# Refining a minibinder against a UspA domain protein

The target, a UspA domain-containing protein from unclassified Gammaproteobacteria: MTNYLVPIDLAEEEFSEKVVGTAVQMATGVEDAQIYLMTVIPGIPAGIDVRYAVRGEMHGSADYPLQEWKEEMSKRLGGFAAEHVPQSMRAGTVVRNGTVYREIVEVAKDLDIGQIVMGAHSPTLADFLLGPNSARVARHAGCTVTVVREK

The starting design, a 91-residue minibinder: GAEELHKAALQKLINKMINLLKSKHAKGQITEAQLQEFLDIAEEYDKTGDEEEVQEKTIIFWVKLIKASRGNKSVMNDLMDALFKFRTFFQ

Predicted complex (target, then binder):
């Protein structure tokens, strides 16, 4: 069984289609290939959370809309997988909350991922929003990392 | 170099967030006071260049705005997407 992990940014739908399409292409003809799609909800910085609770401006992390965000991301990710990943290789979806590259590396370990397929961009705004994470995943992952570029 | 590209990318992101809020304000989906509050945060960053301060103030403001928008799922989702991109920029 060959497991692929495909972290995507659901706010960048067109590029995410390319990243998932690349993974599907790579998995085509691979016996028992399985693809997991993943997204990471960035956490609120711990220092900010503490300051808000002390000042009474937020009820700590309770005011951060994490549950609603998880529900919405899970729904979007499931729909994205149904649309772009053939059913025969659609292993599942993963929504995490925390530091983006750490969560990706952790999930890759937990699911015994053989290859991570993720986006990287040129030094444009889009690349910069995702750039440090692809470099850090490639540096820290214990498996093959394929980096998909826009061009 | 890389520091100049980073600062330009952050300014571009802030400008996109401003334009999102201007669009929501034009549709009556947020108040003028809410829009002005973020414009003030952006202006302060333009004057100081303090990335830690703009990050903190933006997160505080944006979380409160998302909470205020829970009655409108479309607006709430657009605001959550913008916060997602902003938080990812600093990770």
């Amino acid at each position: 069984m060959t497991n692929y992990l495909v972290p995507i940014d659901l706010a960048e739908e067109e590029f995410s289609e390319k990243v998932v399409g690349t993974a599907v292409q790579m998995a085509t003809g691979v016996e028992d290939a399985q693809i997991y799609l993943m997204t990471v909800i960035p956490g609120i910085p711990a220092g900010i959370d503490v300051r808000y609770a002390v000042r009474g401006e937020m009820h700590g992390s309770a005011d951060y809309p994490l549950q609603e965000w998880k529900e919405e991301m899970s729904k979007r990710l499931g729909g994205f997988a149904a649309e772009h990943v053939p059913q025969s290789m659609r292993a599942g979806t993963v929504v995490r909350n925390g530091t983006v590259y750490r969560e990706i590396v952790e999930v890759a370990k937990d699911l015994d991922i053989g290859q991570i397929v993720m986006g990287a961009h040129s030094p444009t705004l889009a690349d910069f929003l995702l750039g440090p994470n692809s470099a850090r995943v490639a540096r820290h992952a214990g498996c093959t990392v394929t980096v998909v570029r826009e061009k | 170099g890389a520091e100049e590209l980073h600062k330009a990318a952050l300014q571009k992101l802030i400008n996109k967030m401003i334009n999102l809020l201007k669009s929501k304000h034009a549709k009556g989906q947020i108040t003028e006071a809410q829009l002005q509050e973020f414009l003030d945060i952006a202006e302060e960053y333009d004057k100081t260049g303090d990335e830690e301060e703009v990050q903190e103030k933006t997160i505080i403001f944006w979380v409160k705005l998302i909470k205020a928008s829970r009655g409108n799922k479309s607006v709430m989702n657009d605001l959550m997407d913008a916060l997602f991109k902003f938080r990812t920029f600093f990770q």

The binder began with helices 3 and 4 against a largely nonpolar site that included the target's Pro42, Ile44, Ile48 and Trp69, bordered by charged residues such as Glu68 and Arg76. Every structure and outcome here was computed, and none was tested by experiment.

## Helices 3 and 4 and the loop between them

Trial 1 made the changes E56K, F84Y and F89V, and computed binding went down. The binder's Glu56 had formed a salt bridge with the target's Arg51, and Phe84 had rested against the target's Ile41, Pro42 and Trp69. Phe89 had no stable contact. Charge reversal or a buried hydroxyl could have hurt, but the variant had no reliable pose to inspect.

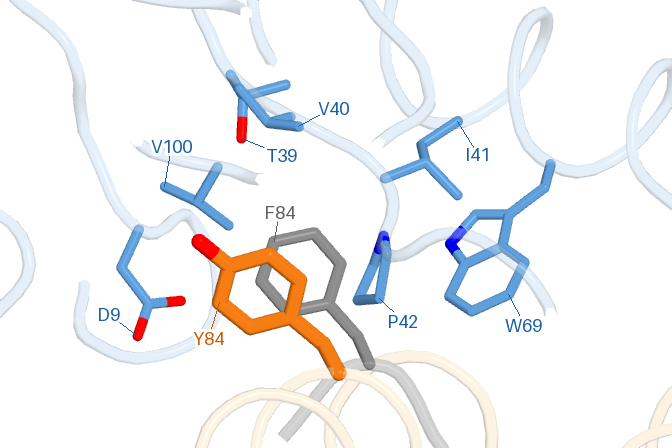
F84Y near the target's Ile41, Pro42 and Trp69, with the old side chain gray, the new one orange and target residues blue. Throughout, dashed lines are the polar contacts of just the one model drawn; the text goes by what most predictions agree on, which may be fewer bonds.

In trial 2, E56S and F89W also lowered computed binding. Serine was too short and uncharged to reproduce the bridge to the target's Arg51, while tryptophan added bulk outside the contact surface. The placement was uncertain, and neither change could be singled out.

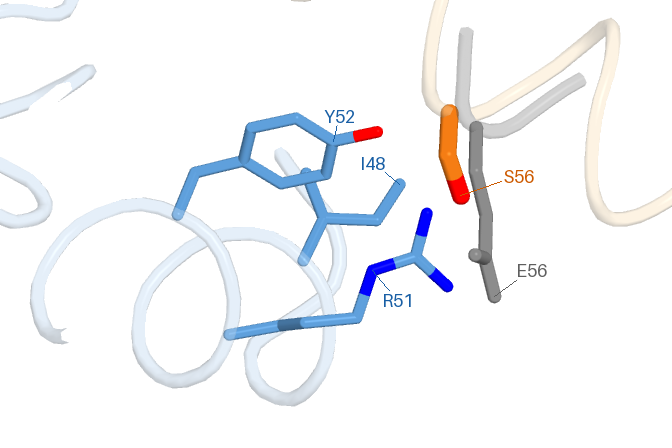
E56S beside the target's Ile48, Arg51 and Tyr52.

Trial 3 paired R70I with F89M, and computed binding fell. The binder's Arg70, in the connecting loop, had paired with the target's Glu68. Isoleucine could not supply that charge, a plausible cost, although no dependable pose emerged.

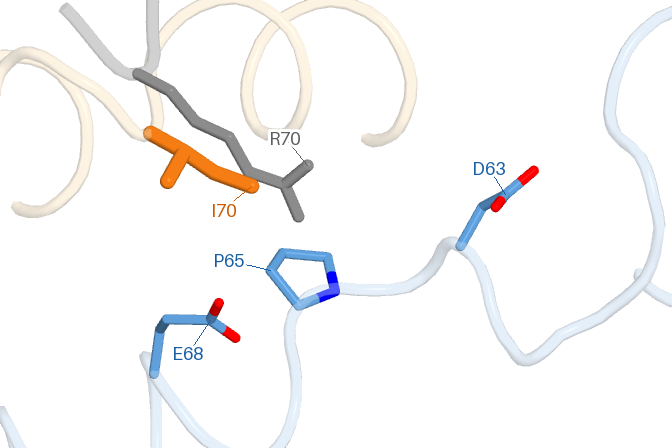
R70I near the target's Asp63, Pro65 and Glu68.

## Helix 4 and the patch around the target's Pro42

With A9I, K16I and R87E in trial 4, computed binding dropped. Only the binder's Arg87 had steadily touched the target, lying on Pro42 and Pro45 and hydrogen bonding to the Gly43 backbone. Glutamate may have suited that nonpolar patch poorly, but the pose was unreliable and the helix 1 changes could have contributed.

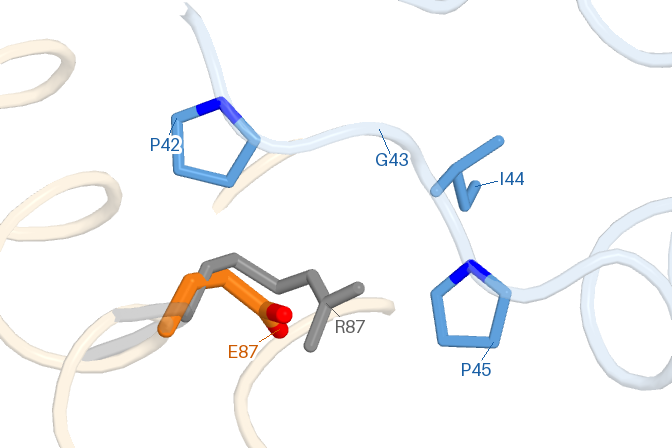
R87E, laid onto the earlier design's pose, beside target residues Pro42 to Pro45.

Trial 5 introduced F84R and R87K, which sent computed binding down. Arginine replaced the binder's ring near the target's Trp69 with a charge that would be costly to bury, and lysine kept the charge at 87 with less hydrogen-bonding capacity. No trustworthy pose was available to separate these effects.

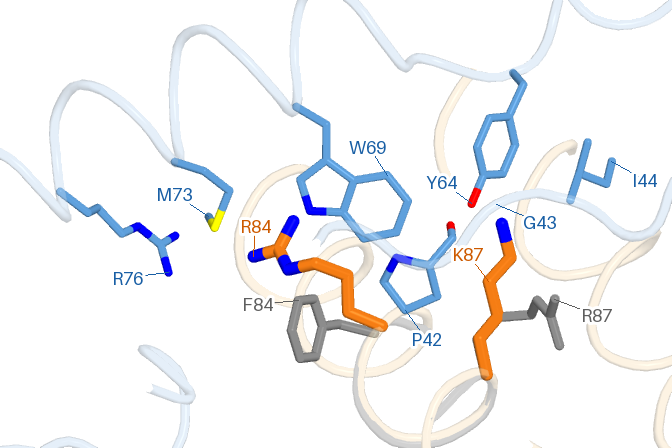
F84R and R87K, laid onto the earlier design's pose, near the target's Pro42, Gly43 and Trp69.

N77V and F84P, in trial 6, reduced computed binding and left the pose uncertain. Valine could not make the hydrogen bond from the binder's Asn77 to the target's Glu72. Proline removed the aromatic ring and probably disturbed helix 4.

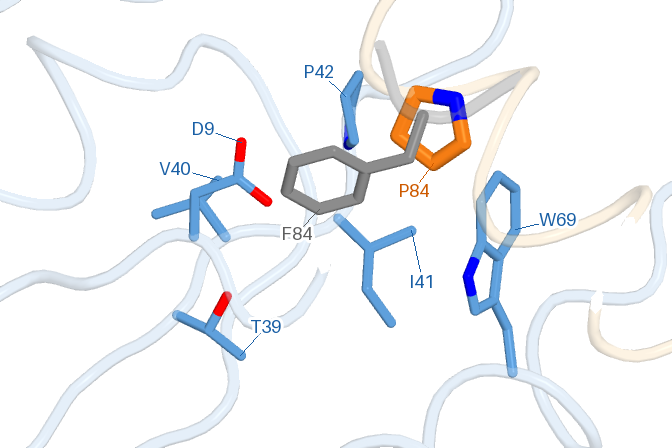
F84P, laid onto the earlier design's pose, near the target's Ile41, Pro42 and Trp69.

Trial 7 combined K12R and R87L, and computed binding went up sharply. Binder position 12 made no stable contact either way. Leu87 gave up the hydrogen bond to the target's Gly43 and settled against Pro42 and Ile44, suggesting that this patch preferred hydrocarbon to charge, though the change was not tested alone. The binder's Gln91 gained packing against the target's Pro42 and Val100, while the contacts from Glu56 to the target's Arg51 and from Ile60 to its Tyr52 disappeared. Both changes were carried forward.

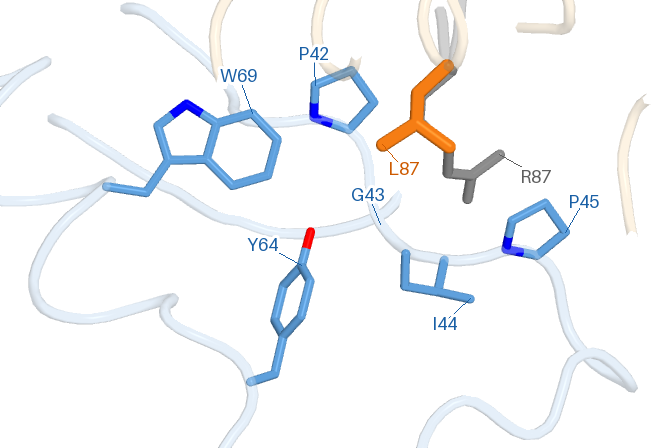
R87L beside the target's Pro42, Gly43, Ile44 and Pro45.

## The binder's tail, helix 1 and the central face

In trial 8, I59Y and Q91N brought computed binding far below the best design so far. The binder's Ile59 had fitted against the target's Ile44, Pro45 and Ile48, where tyrosine may have been too bulky. Asparagine shortened the terminal side chain that had reached the target's Pro42 and Val100. Without a credible pose, both explanations remained tentative.

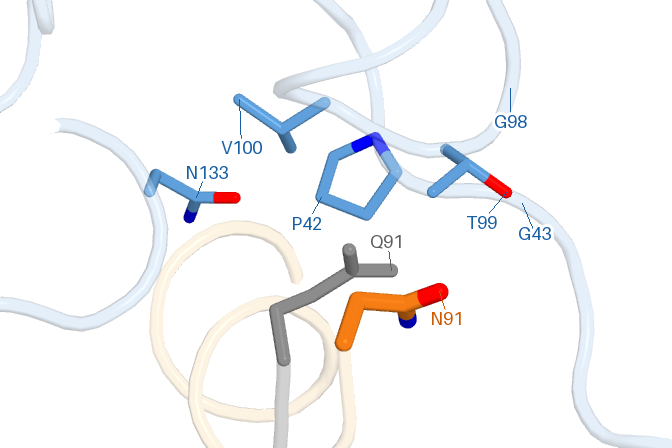
Q91N near the target's Pro42, Gly98, Thr99 and Val100.

Trial 9 tried R12E and K85R, leaving computed binding about level. The binder's Glu12 grazed the target's Leu125, and Arg85 only brushed the target's Ala11 and Thr124, whereas lysine had packed against Ala11. The binder's Ile60 and Gln91 also lost some packing. Neither change was kept.

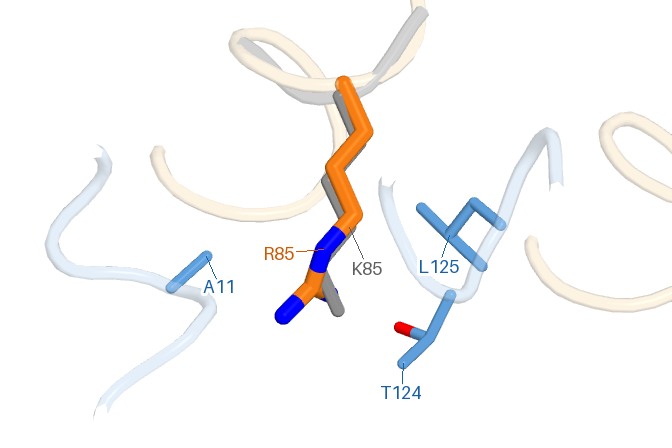
K85R near the target's Ala11, Thr124 and Leu125.

Computed binding went down steeply in trial 10, with R70N and Q91I. Asparagine could not retain the salt bridge to the target's Glu68, and isoleucine replaced the terminal amide with a branched hydrocarbon. Either loss might have mattered, and the variant could not be placed reliably.

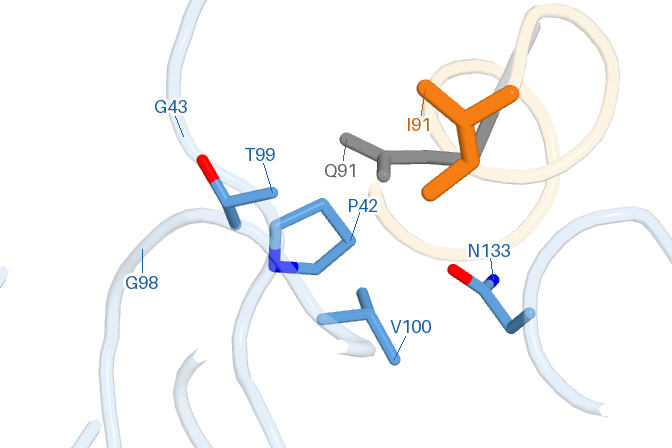
Q91I near the target's Pro42, Gly98, Thr99 and Val100.

Trial 11 brought together R12E, V63F and T88A, and computed binding rose greatly. The binder's Glu12 now lay against the target's Leu125 and hydrogen bonded to its backbone. Phe63 kept valine's contacts with the target's Val50 and Tyr64 and extended to Ile44, Val54 and Trp69. Ala88 packed against the target's Pro42, which threonine had only skimmed, perhaps because a smaller side chain let helix 4 sit closer. The binder's Ile66 shifted from the target's Pro65 to Trp69, and Met80 gained the target's Met73. No single change could claim the gain, and all three were carried forward.

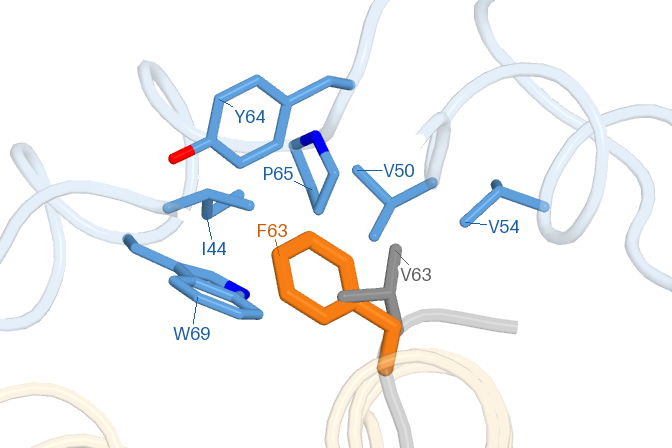
V63F among the target's Ile44, Val50, Val54, Tyr64 and Trp69.

## The rim of the interface and its hydrophobic core

A8Q and F89Y, in trial 12, left computed binding essentially unchanged. Binder position 8 only grazed the target's Leu125 with either side chain. Tyr89 lost the contact that Phe89 had by then made with the target's Ala126, which suggested that this contact mattered little. The pair was not retained.

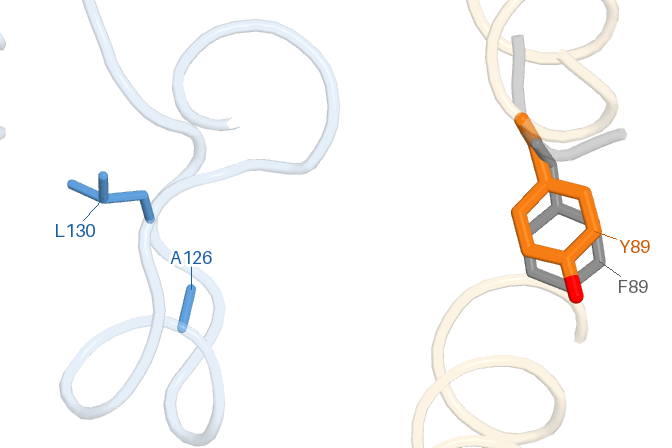
F89Y near the target's Ala126 and Leu130.

Trial 13 made E12S and Q91V, and computed binding fell a long way. Ser12 lost its hold on the target's Leu125. In the best design so far, Gln91 hydrogen bonded to the backbone of the target's Gly98 and Val100 and packed on Thr99, whereas valine merely brushed Thr99 and Arg136. Asparagine, isoleucine and valine at 91 had each accompanied a large drop, suggesting a need for both glutamine's reach and its amide, although none was tried alone.

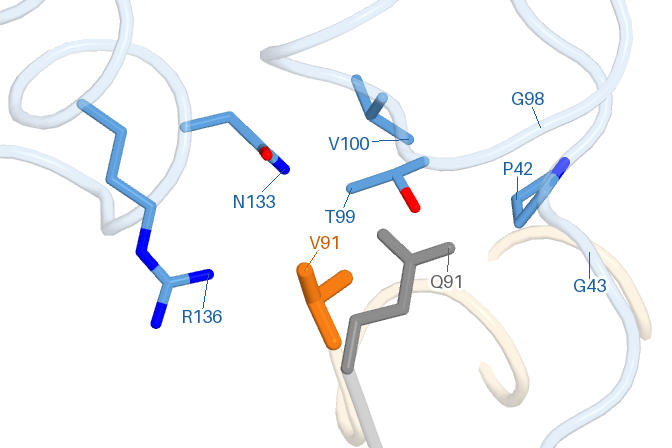
Q91V near the target's Gly98, Thr99, Val100 and Arg136.

In trial 14, M80F and F89E pushed computed binding down. Phe80 still met the target's Trp69 but traded Met73 for Glu68, and Glu89 lost the target's Ala126. The binder's Phe63 and Ile66 also lost the target's Trp69, and Phe84 lost its Met73, despite new contacts along helix 4. A rigid ring may have disrupted packing that flexible methionine had accommodated.

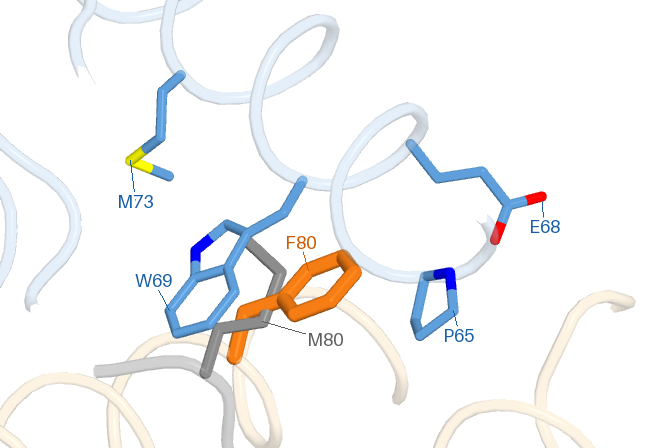
M80F beside the target's Glu68, Trp69 and Met73.

Trial 15 tested A9W and F89M, and computed binding held roughly steady. The binder's Ala9 had packed against the target's Leu125 and Ala126, but the much larger tryptophan only skimmed Leu125. Met89 made no lasting contact. This edge appeared tolerant, with no reward for bulk, and the changes were dropped.

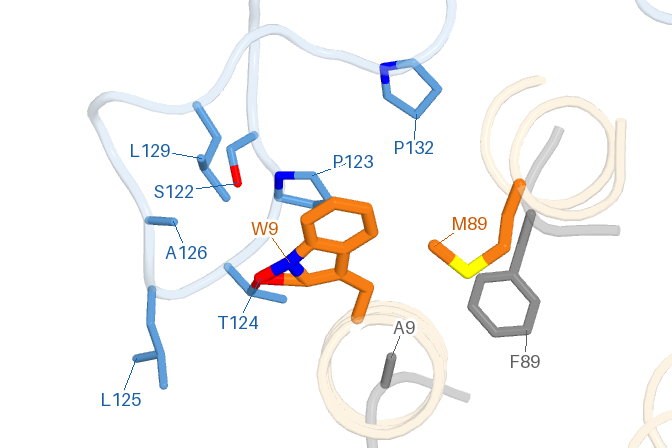
A9W and F89M near the target's Thr124, Leu125 and Ala126.

Trial 16 combined E56K with F63V, and computed binding went up. Lys56 only grazed the target's Ile48, where glutamate had packed. The restored Val63 touched the target's Val50, Ala53 and Trp69, giving up the ring's reach to Ile44, Val54 and Tyr64. Meanwhile the binder's Ile59 regained the target's Ile44, Ile60 regained its Ile48, and Lys85 packed against its Glu12. The smaller residue may have let helix 3 settle better. E56K had also featured in trial 1, but by now there was no bridge to the target's Arg51 to lose. Both changes were kept.

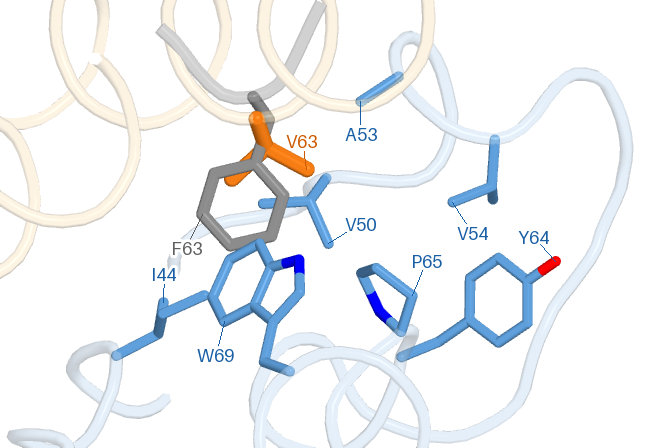
F63V among the target's Val50, Ala53, Val54 and Trp69.

## The resulting interface

The design from trial 16 was the best overall, with a confidently modelled interface and computed binding far above the start. Its net changes were K12E, E56K, R87L and T88A.

Its sequence: GAEELHKAALQELINKMINLLKSKHAKGQITEAQLQEFLDIAEEYDKTGDEEEVQKKTIIFWVKLIKASRGNKSVMNDLMDALFKFLAFFQ

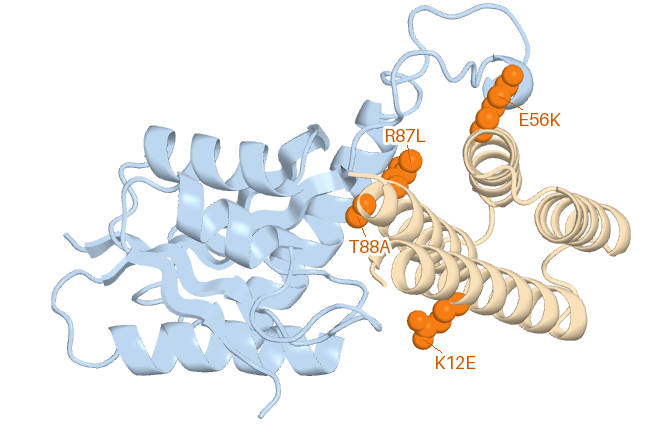
The whole final complex, with the target pale blue, the binder pale orange and the side chains that differ from the start as orange spheres.

## What this target wants from a binder

The predictions favored a close-fitting hydrophobic face. The binder's Val63, Ile66, Met80, Leu83 and Phe84 surrounded the target's Trp69. Leu87 and the small Ala88 covered the target's Pro42, and Ile59 and Ile60 met its Ile48. A larger side chain with more contacts, such as Phe63, was not necessarily preferred.

Around that face, the predictions favored matched polar groups: Gln91 reaching the target's Gly98 and Val100 backbone, Arg70 paired with its Glu68, Asn77 with its Glu72, Asp81 with its Arg76, and Lys85 with its Asp9 and Glu12. The binder's own Glu12 was retained, but its contact with the target's Leu125 was not a steady feature of the final model.

The predictions argued against charge at binder position 87, a ring at 80, and replacing Phe84, Arg70 or Gln91, while 8, 9 and 89 tolerated some substitutions. Because every trial combined changes, these preferences remained inferences.